The binder, an antibody Fv, covers a tryptophan-bearing loop, its flanking strands and the edge of a nearby helix on an iron-sulfur cluster assembly accessory protein from Gemmatimonadota. All structures and all gains or losses in binding here are computed, and none has been checked by measurement.

Target: MSAEAFGQVEIRIEPGARDHIAEQGGVVTLRGSRRHGCCGGTAFVPVAEIGRPGKPEGYRALEVDGITVFLQADVETGAEPLVIGVDELWRWRRLRVEGTAIWM

Starting design: VH: EVKLVESGGGLVAPGGSLKLSCAASGFTSSSFSASWVRQTPEKRLEWVAYINSDGSSTYYPDTVKGRFTISRDNAKNTLYLQMSSLKSEDTAIYYCIRHNTYEQYWGQGTTLTVSS VL: DVLMTQTPLSLPVSLGDQASISCRSSQTLDKENEPIQLEWYLQKPGQSPKLLIYRASTRYSGVPDRFSGSGSGTDFTLKISRVEAEDLGVYYCFQSQGGLFTFGGGTKLEIK

Predicted structure:
């Protein structure tokens, strides 16, 4: 069993995030990030970063609303899509990801 | 050329209300966040309101929270500041600002005087 | 609230001098994995403020390279390597970390 896949990945991009990504070259990386959970465990949360991944071999490319999304190959969405949004504060912009995913 | 023009300043008694407008010309094609910043007679700069590009988030300092409301009409390229319960401390030049990661534009300011 | 304290309040110079302006925040502006949201503005007489430096050290478009910003934590500096007449006015630092944005009190750069 060389690849693990559950269901289909569904990704949506909010209009503000789509515009921000397009202005920055039209490419975004969507991956899991480690966080310390309660009780000493490590949890993964989805993170979106402008640009291509440093090691593209671990990612698959998708097209969403004219944006190229590099999705970490061992992540799948649950019943709801992953939604890429953007937080805006003064001149600062940060992509945010909402939704649940299964990291394999 | 992008230009921001504030209007609506004037003389108001304490406790009064006033609405400022900021019209953009030279139209930008990018989404911009917007702010109001005031400059007191002592030349201090104070941020008083912020609104994101689609109007879904606003922020205010405690000094004006509950008295000032920022809003925008993106179809008209216009920014507003509704001010109420005005105090003498609100006397200032009010600048509108539009900005994103790449660009920042300031208007020339409109003056509010709150005086008996 | 993050208090921004600038020194000096007034900085007399001769044209061609190097100038250095300090800004100190009441709490650290460092944020893990994010750029420092510290900006410098110049307000020339009769004009609105203009952005010079953002993210503590990045020059805004069109700003001459004689302007440089540096610093981290609570201590930030704006330097002008050779002051020109167009540089005279009031300089303000500004922080935009979180949902509360504050300016420093200003530093007037003026001729001796």
């Amino acid at each position: 069993m060389s690849a693990e896949a559950f269901g289909q990945v569904e990704i949506r991009i909010e209009p503000g995030a789509r515009d921000h990504i397009a202005e920055q070259g039209g490419v975004v990386t969507l991956r899991g990030s480690r966080r310390h959970g309660c009780c000493g465990g490590t949890a993964f949360v989805p993170v979106a970063e402008i640009g291509r991944p440093g090691k593209p071999e671990g990612y698959r490319a998708l097209e969403v609303d004219g944006i190229t999304v590099f999705l970490q190959a061992d992540v799948e969405t649950g019943a709801e899509p992953l939604v890429i949004g953007v937080d805006e504060l003064w001149r600062w912009r940060r992509l945010r990801v909402e939704g649940t995913a299964i990291w394999m | 050329e992008v230009k921001l023009v504030e209007s609506g300043g004037g003389l108001v008694a304490p406790g009064g209300s006033l609405k400022l407008s900021c019209a953009a010309s030279g139209f930008t094609s990018s989404s911009f966040s917007a702010s109001w910043v005031r400059q007191t007679p002592e030349k201090r700069l104070e941020w008083v309101a912020y609104i994101n590009s689609d109007g879904s988030s606003t922020y205010y300092p405690d000094t004006v929270k509950g008295r000032f409301t920022i809003s925008r009409d993106n179809a008209k390229n216009t920014l507003y500041l509704q001010m109420s319960s005005l105090k003498s401390e609100d006397t200032a030049i009010y600048y509108c600002i539009r900005h994103n990661t790449y660009e920042q534009y300031w208007g020339q300011g409109t003056t509010l005087t709150v005086s008996s | 609230d993050v208090l921004m304290t600038q020194t000096p309040l007034s900085l007399p110079v001769s044209l061609g001098d190097q100038a250095s302006i300090s800004c100190r925040s009441s709490q650290t502006l460092d944020k893990e994995n994010e750029p420092i949201q510290l900006e410098w503005y110049l307000q020339k007489p009769g004009q609105s403020p203009k952005l010079l430096i953002y993210r503590a050290s990045t020059r805004y478009s069109g700003v001459p390279d004689r302007f440089s910003g540096s610093g981290s934590g609570t201590d930030f500096t704006l330097k002008i390597s050779r002051v020109e007449a167009e540089d005279l006015g009031v300089y303000y630092c500004f922080q935009s970390q979180g949902g509360l944005f504050t300016f420093g009190g200003g530093t007037k750069l003026e001729i001796k």

Numbering runs sequentially along each chain. Binder residues carry VH or VL, and unmarked residues are the target's. Each variant is made from the best design so far, the baseline.

What does VH p.Ser33Asp + VL p.Glu39Met do? VH Ser33 hydrogen-bonds to Glu88 and Arg93, while VL Glu39 hydrogen-bonds to Trp90 and forms a salt bridge with Arg91.

Prediction: Binding is weaker, and no reliable pose emerges. Aspartate may repel Glu88, and methionine cannot pair with Arg91.

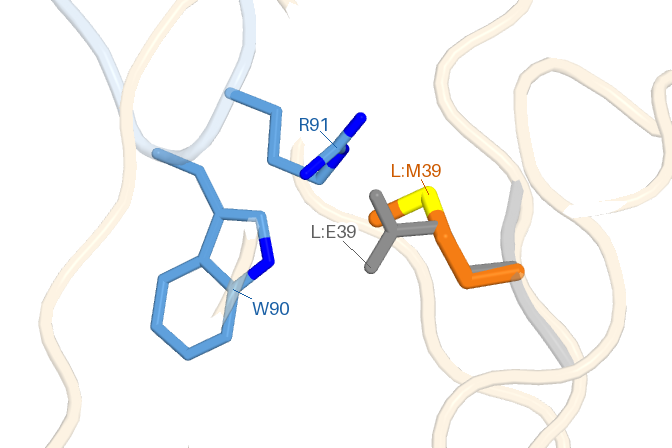
VL p.Glu39Met, overlaid on the earlier pose, beside Trp90 and Arg91, with the old side chain gray, the new orange and the target blue. Dashes in these pictures mark polar contacts in a single prediction; the text counts only contacts that most of the models share.

How does VH p.His99Arg + VL p.Glu34Met + VL p.Gln37Asn + VL p.Phe101Asn fare? In order, the old residues touch Trp90 and Arg91; Trp92 and Arg94; Trp92; and Leu89 and Trp90.

Prediction: The variant is inferior by the score, with its placement uncertain. Arginine near Arg91 and the lost phenylalanine ring are both plausible costs.

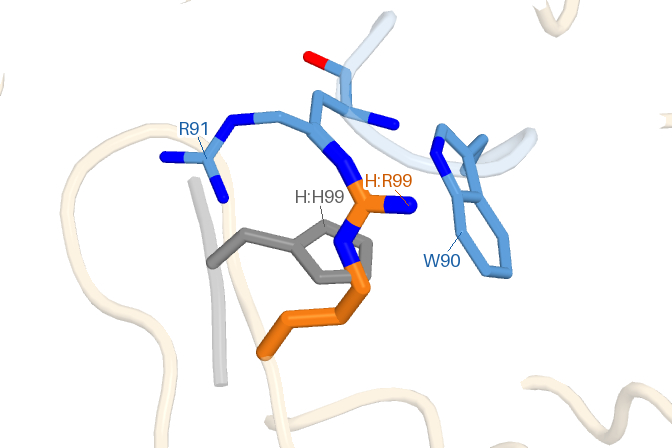
VH p.His99Arg with Trp90 and Arg91.

What follows from VH p.His99Gly + VH p.Gln104Leu? In CDR-H3, the histidine hydrogen-bonds to the Trp90 backbone, and the glutamine grazes Trp90 and Arg91.

Prediction: Binding is about unchanged, so the baseline stays. Both new residues make only glancing contact, suggesting that the histidine is dispensable.

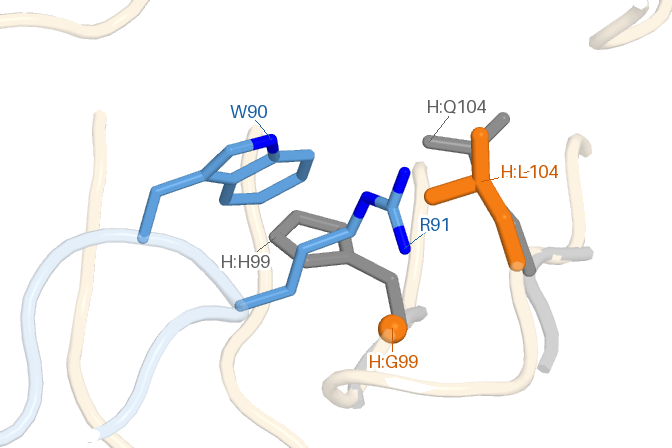
VH p.His99Gly + VH p.Gln104Leu near Trp90 and Arg91, with the old binder overlaid on the new pose.

What about VH p.Gln104Glu + VL p.Glu34Gln? VH Gln104 only brushes the target loop, while VL Glu34 rests against Trp92 and pairs with Arg94.

Prediction: The variant binds far more tightly in the model and becomes the baseline. VH Glu104 forms a salt bridge with Arg91, VL Gln34 keeps only Trp92, and VH Ser31 gains a hydrogen bond to Asp19. The new charge pair may outweigh the lost one, though neither change is tested alone.

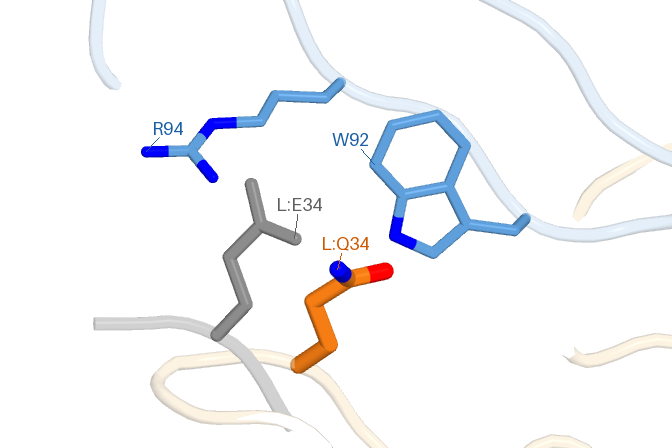
VL p.Glu34Gln with Trp92 and Arg94.

How does VH p.Phe32Tyr + VH p.His99Arg + VH p.Glu104Ser + VL p.Asn33Asp compare? In order, the old residues skim Arg93, contact Trp90 and Arg93, pair with Arg91, and touch nothing consistently.

Prediction: Binding is much weaker, with no dependable pose. Removing an acid and adding a base probably suits this arginine-rich patch poorly.

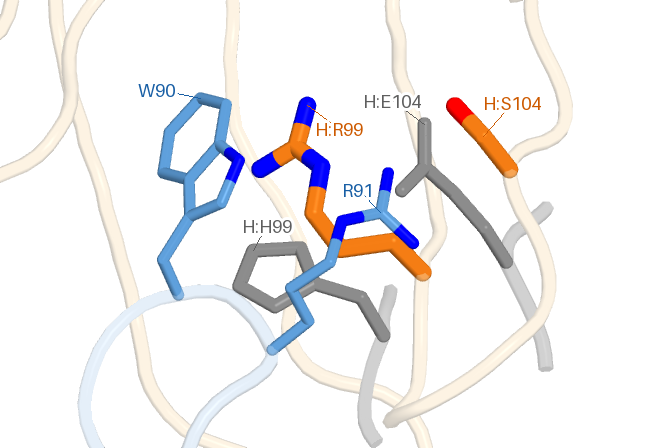
VH p.His99Arg + VH p.Glu104Ser with Trp90 and Arg91.

What does VH p.His99Leu do alone? The histidine lies against Trp90 and hydrogen-bonds to its backbone.

Prediction: Binding is stronger, and the change is kept. Leucine contacts both Trp90 and Arg91, and VL Glu39 regains its hydrogen bond to Trp90. Nonpolar packing seems more useful here than the histidine's hydrogen bond.

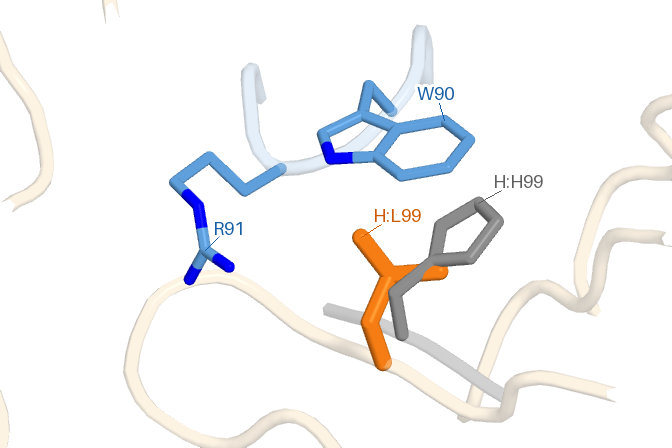
VH p.His99Leu with Trp90 and Arg91.

What comes of VH p.Tyr50Phe + VH p.Asn52Gly + VH p.Tyr102Leu + VL p.Phe101Ile? VH Tyr50 and VL Phe101 press against Leu89 and Trp90, VH Asn52 meets Glu88, and VH Tyr102 hydrogen-bonds to Gln24.

Prediction: This variant binds more weakly in the model. Packing around Leu89 and Trp90 survives, but the tyrosines' hydrogen bonds to the Trp90 backbone and Gln24 go, which may contribute.

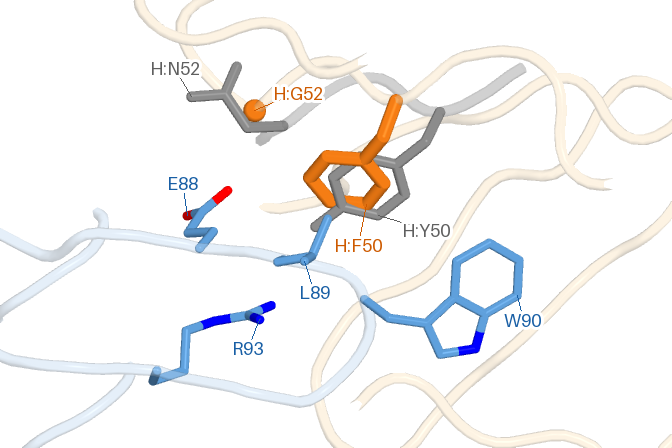
VH p.Tyr50Phe + VH p.Asn52Gly with Glu88, Leu89, Trp90 and Arg93.

And VH p.Ser30Ala + VL p.Phe101Ile? The serine hydrogen-bonds to Asp19, and the phenylalanine covers Leu89 and Trp90.

Prediction: The pair is far inferior by the score. Isoleucine reaches only Trp90, and both VH Ala30 and VH Ser31 lack hydrogen bonds to Asp19. Either loss could matter.

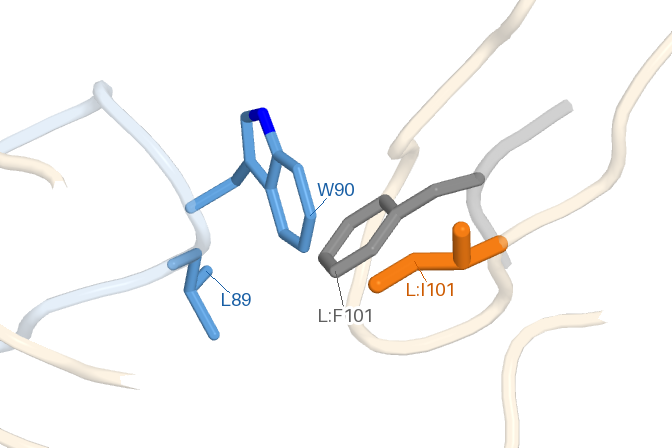
VL p.Phe101Ile with Leu89 and Trp90.

Does VL p.Lys31Tyr matter? This CDR-L1 lysine has no lasting contact with the target.

Prediction: Binding is weaker. Tyrosine makes no lasting contact either, and VH Ser31 loses its hydrogen bonds to Asp19. Local contacts do not explain the result.

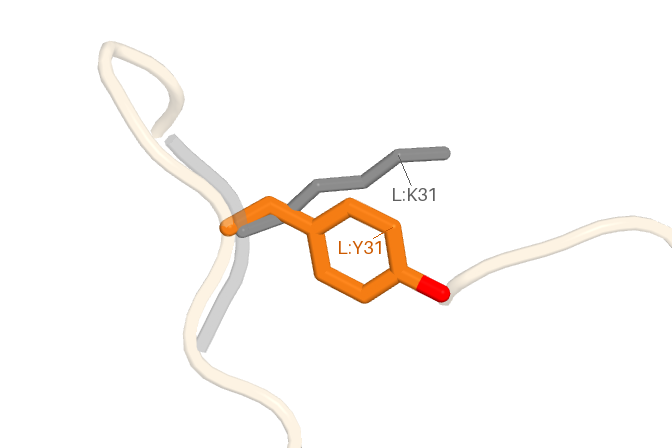
VL p.Lys31Tyr, with the old binder overlaid on the new pose and no target residue near enough to draw.

What happens with VH p.Tyr50Val + VH p.Leu99Pro + VH p.Tyr102His + VL p.Ser96Asn? VH Tyr102 holds Gln24, and the other three all touch Trp90.

Prediction: Binding is much weaker, and the pose moves. Valine retains only Leu89, proline only Trp90, histidine loses Gln24, and asparagine grazes Leu89 and Trp92. The pocket around Trp90 is probably disrupted.

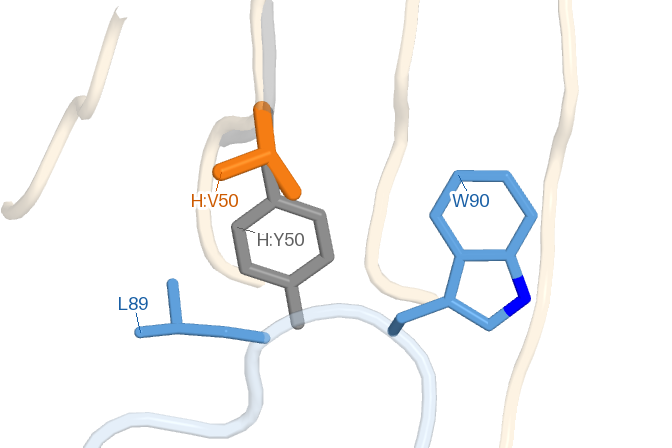
VH p.Tyr50Val near Leu89 and Trp90, with the old binder overlaid on the new pose.

How about VH p.Tyr50Ile + VL p.Gln34Phe + VL p.Gln37Tyr + VL p.Ser96Phe? The tyrosine and serine border Trp90, and the glutamines lie by Trp92, VL Gln37 only loosely.

Prediction: By the score, this is far inferior. The new rings meet Trp92, Trp90 and Arg91, but isoleucine loses Leu89 and the hydrogen bond to the Trp90 backbone. Added aromatic bulk apparently cannot compensate, and may crowd the loop.

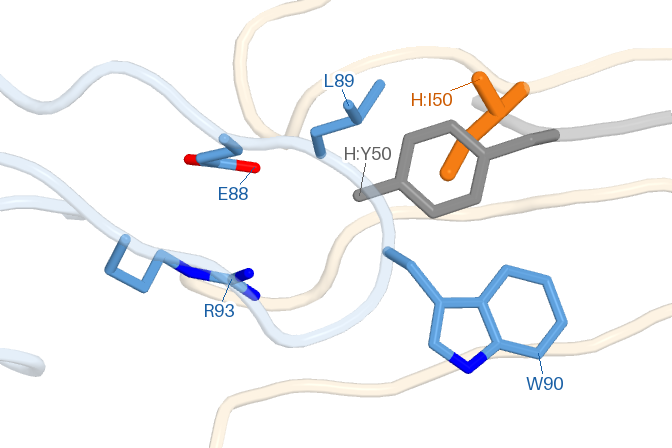
VH p.Tyr50Ile with Glu88, Leu89, Trp90 and Arg93.

What does VL p.Ser96Gln do alone? This small CDR-L3 residue sits against Trp90.

Prediction: The variant binds more weakly in the model. Glutamine also reaches Leu89, and VL Gln37 gains hydrogen bonds to the target backbone, but VH Leu99 loses Arg91 and Arg93. A longer side chain may nudge the target loop away from CDR-H3.

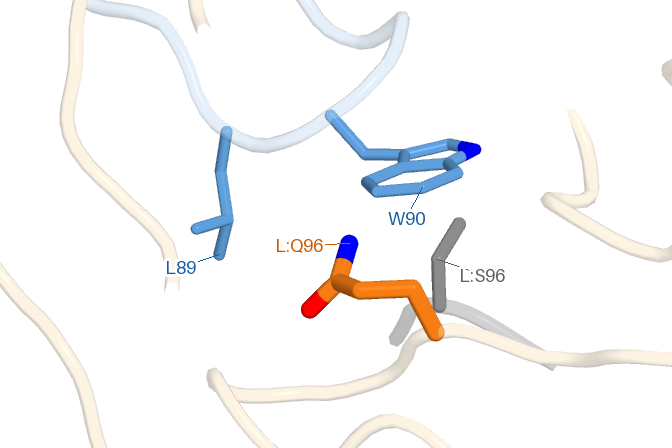
VL p.Ser96Gln with Leu89 and Trp90.

What results from VH p.Thr101Ile + VL p.Leu100Pro? The threonine hydrogen-bonds to Arg91 through both backbone and side chain, while the leucine has no regular partner.

Prediction: Binding is weaker. Isoleucine keeps the backbone bond and touches Arg93 but lacks the hydroxyl. Proline makes no steady contact, though it could reshape CDR-L3.

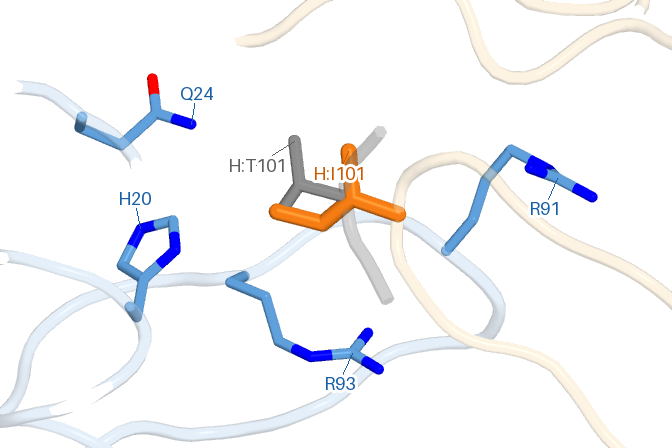
VH p.Thr101Ile with His20, Gln24, Arg91 and Arg93.

Where does VH p.Tyr50Leu + VH p.Ser53Arg + VL p.Gln34Leu + VL p.Ser96Tyr lead? VH Ser53 hydrogen-bonds to Glu88, VL Gln34 touches Trp92, and the other two flank Trp90.

Prediction: Binding is far weaker. VH Leu50 hardly reaches the target, and VH Arg53 loses the Glu88 bonds and approaches Arg93, probably repelling it. VL Leu34 keeps Trp92, and VL Tyr96 meets Trp90 and Arg91.

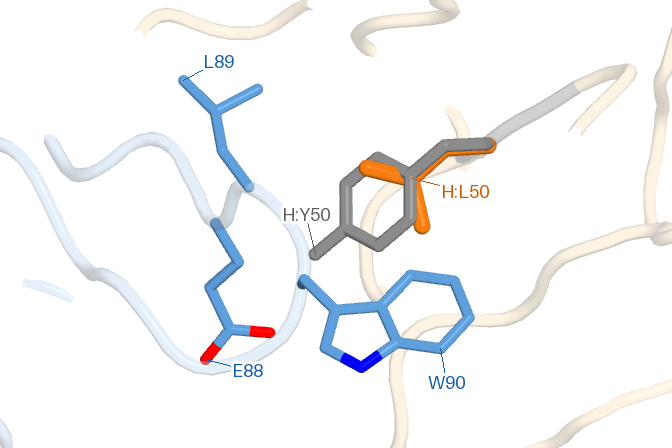
VH p.Tyr50Leu near Glu88, Leu89 and Trp90, with the old binder overlaid on the new pose.

What is the effect of VH p.Glu104His + VL p.Phe94Met? The glutamate pairs with Arg91, and the phenylalanine lies against Trp90.

Prediction: The variant is markedly inferior by the score. Both replacements touch Trp90, and histidine hydrogen-bonds to Arg91, but these contacts seem poor substitutes for a salt bridge and an aromatic ring.

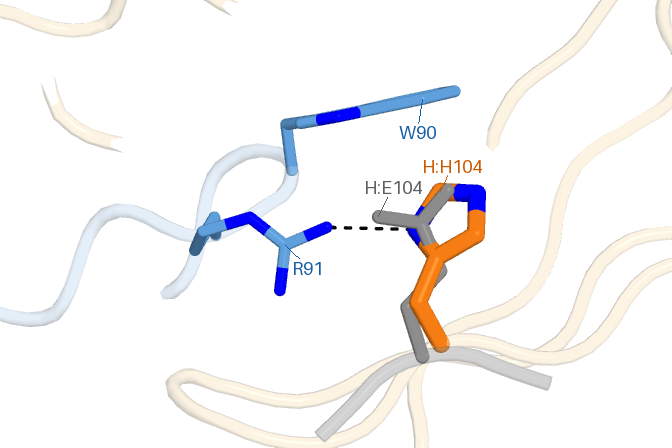
VH p.Glu104His with Trp90 and Arg91.

How does VH p.Ser30Asn + VH p.Ser57Asn + VH p.Asn100Lys + VL p.Ser96Ala fare? In order, the old residues hydrogen-bond to Asp19, touch nothing steadily, hydrogen-bond to Glu23 and Arg91, and contact Trp90.

Prediction: Binding is stronger, and all four changes enter the baseline. Lysine forms a salt bridge with Glu23, alanine keeps Trp90, and neither new asparagine has a steady partner. VL Gln37 gains hydrogen bonds to the target backbone. The charge pair is a plausible contributor.

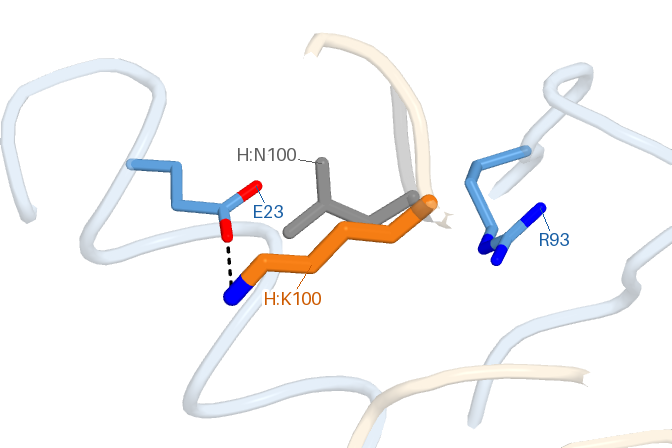
VH p.Asn100Lys with Glu23 and Arg93.

What about VH p.Ser33Ala + VH p.Ser53Pro? These serines hydrogen-bond to Arg93 and Glu88, respectively.

Prediction: The model has this pair binding more weakly. Alanine grazes Glu88 and proline rests against it, but neither offers the hydrogen bonds that these charged residues probably need.

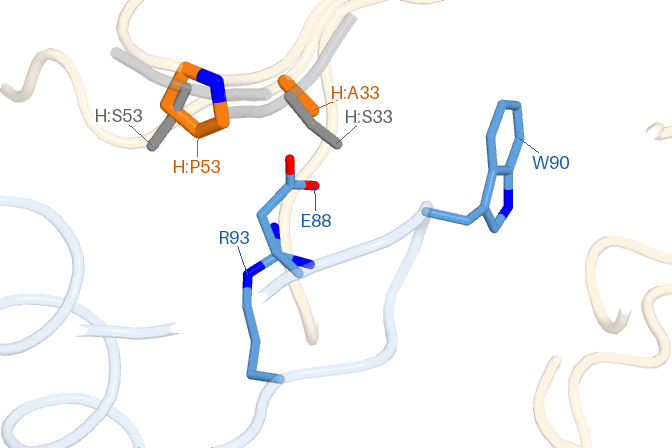
VH p.Ser33Ala + VH p.Ser53Pro with Glu88, Trp90 and Arg93.

What does the reversion VH p.Lys100Asn do? The lysine pairs with Glu23 and bonds through its backbone to Arg91.

Prediction: Binding is weaker. Asparagine keeps the backbone bond but loses Glu23. This isolated change supports a real contribution from the lysine in the model, probably through its charge.

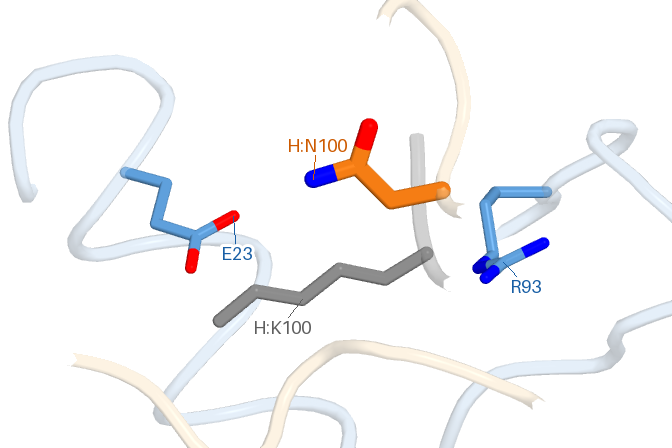
VH p.Lys100Asn with Glu23 and Arg93.

The best design carries VH p.Ser30Asn + VH p.Ser57Asn + VH p.His99Leu + VH p.Asn100Lys + VH p.Gln104Glu + VL p.Glu34Gln + VL p.Ser96Ala. It is predicted to bind far more tightly than the start, with moderate confidence in its interface.

Final design: VH: EVKLVESGGGLVAPGGSLKLSCAASGFTSNSFSASWVRQTPEKRLEWVAYINSDGSNTYYPDTVKGRFTISRDNAKNTLYLQMSSLKSEDTAIYYCIRLKTYEEYWGQGTTLTVSS VL: DVLMTQTPLSLPVSLGDQASISCRSSQTLDKENQPIQLEWYLQKPGQSPKLLIYRASTRYSGVPDRFSGSGSGTDFTLKISRVEAEDLGVYYCFQAQGGLFTFGGGTKLEIK

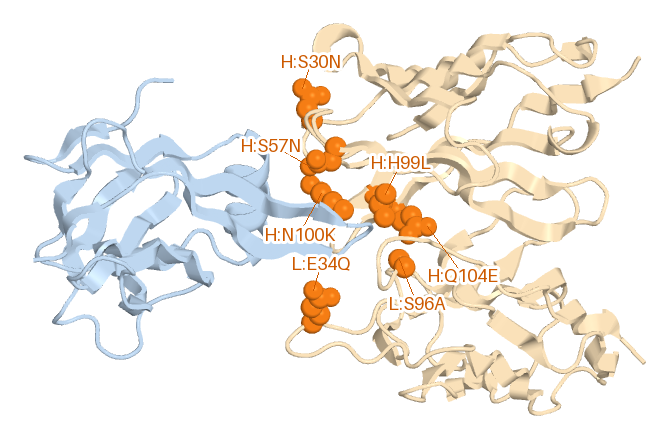
The final complex, with the target pale blue, the binder pale orange and the changed side chains as orange spheres.

The predictions favor enclosing Leu89 and Trp90 with aromatic VH Tyr50, VL Phe94 and VL Phe101, nonpolar VH Leu99, and a small residue at VL 96. They favor matched charges: VH Glu104 and VL Glu39 for Arg91, and VH Lys100 for Glu23. Around the rim, they favor hydroxyls at VH 31, 33, 53, 101 and 102, serving Asp19, Arg93, Glu88, Arg91 and Gln24, respectively. They argue against enlarging VL 96, replacing VH Tyr50, or placing arginine at VH 53 or 99 near the target's own arginines, although the evidence against the last two kinds of change comes only from combined variants.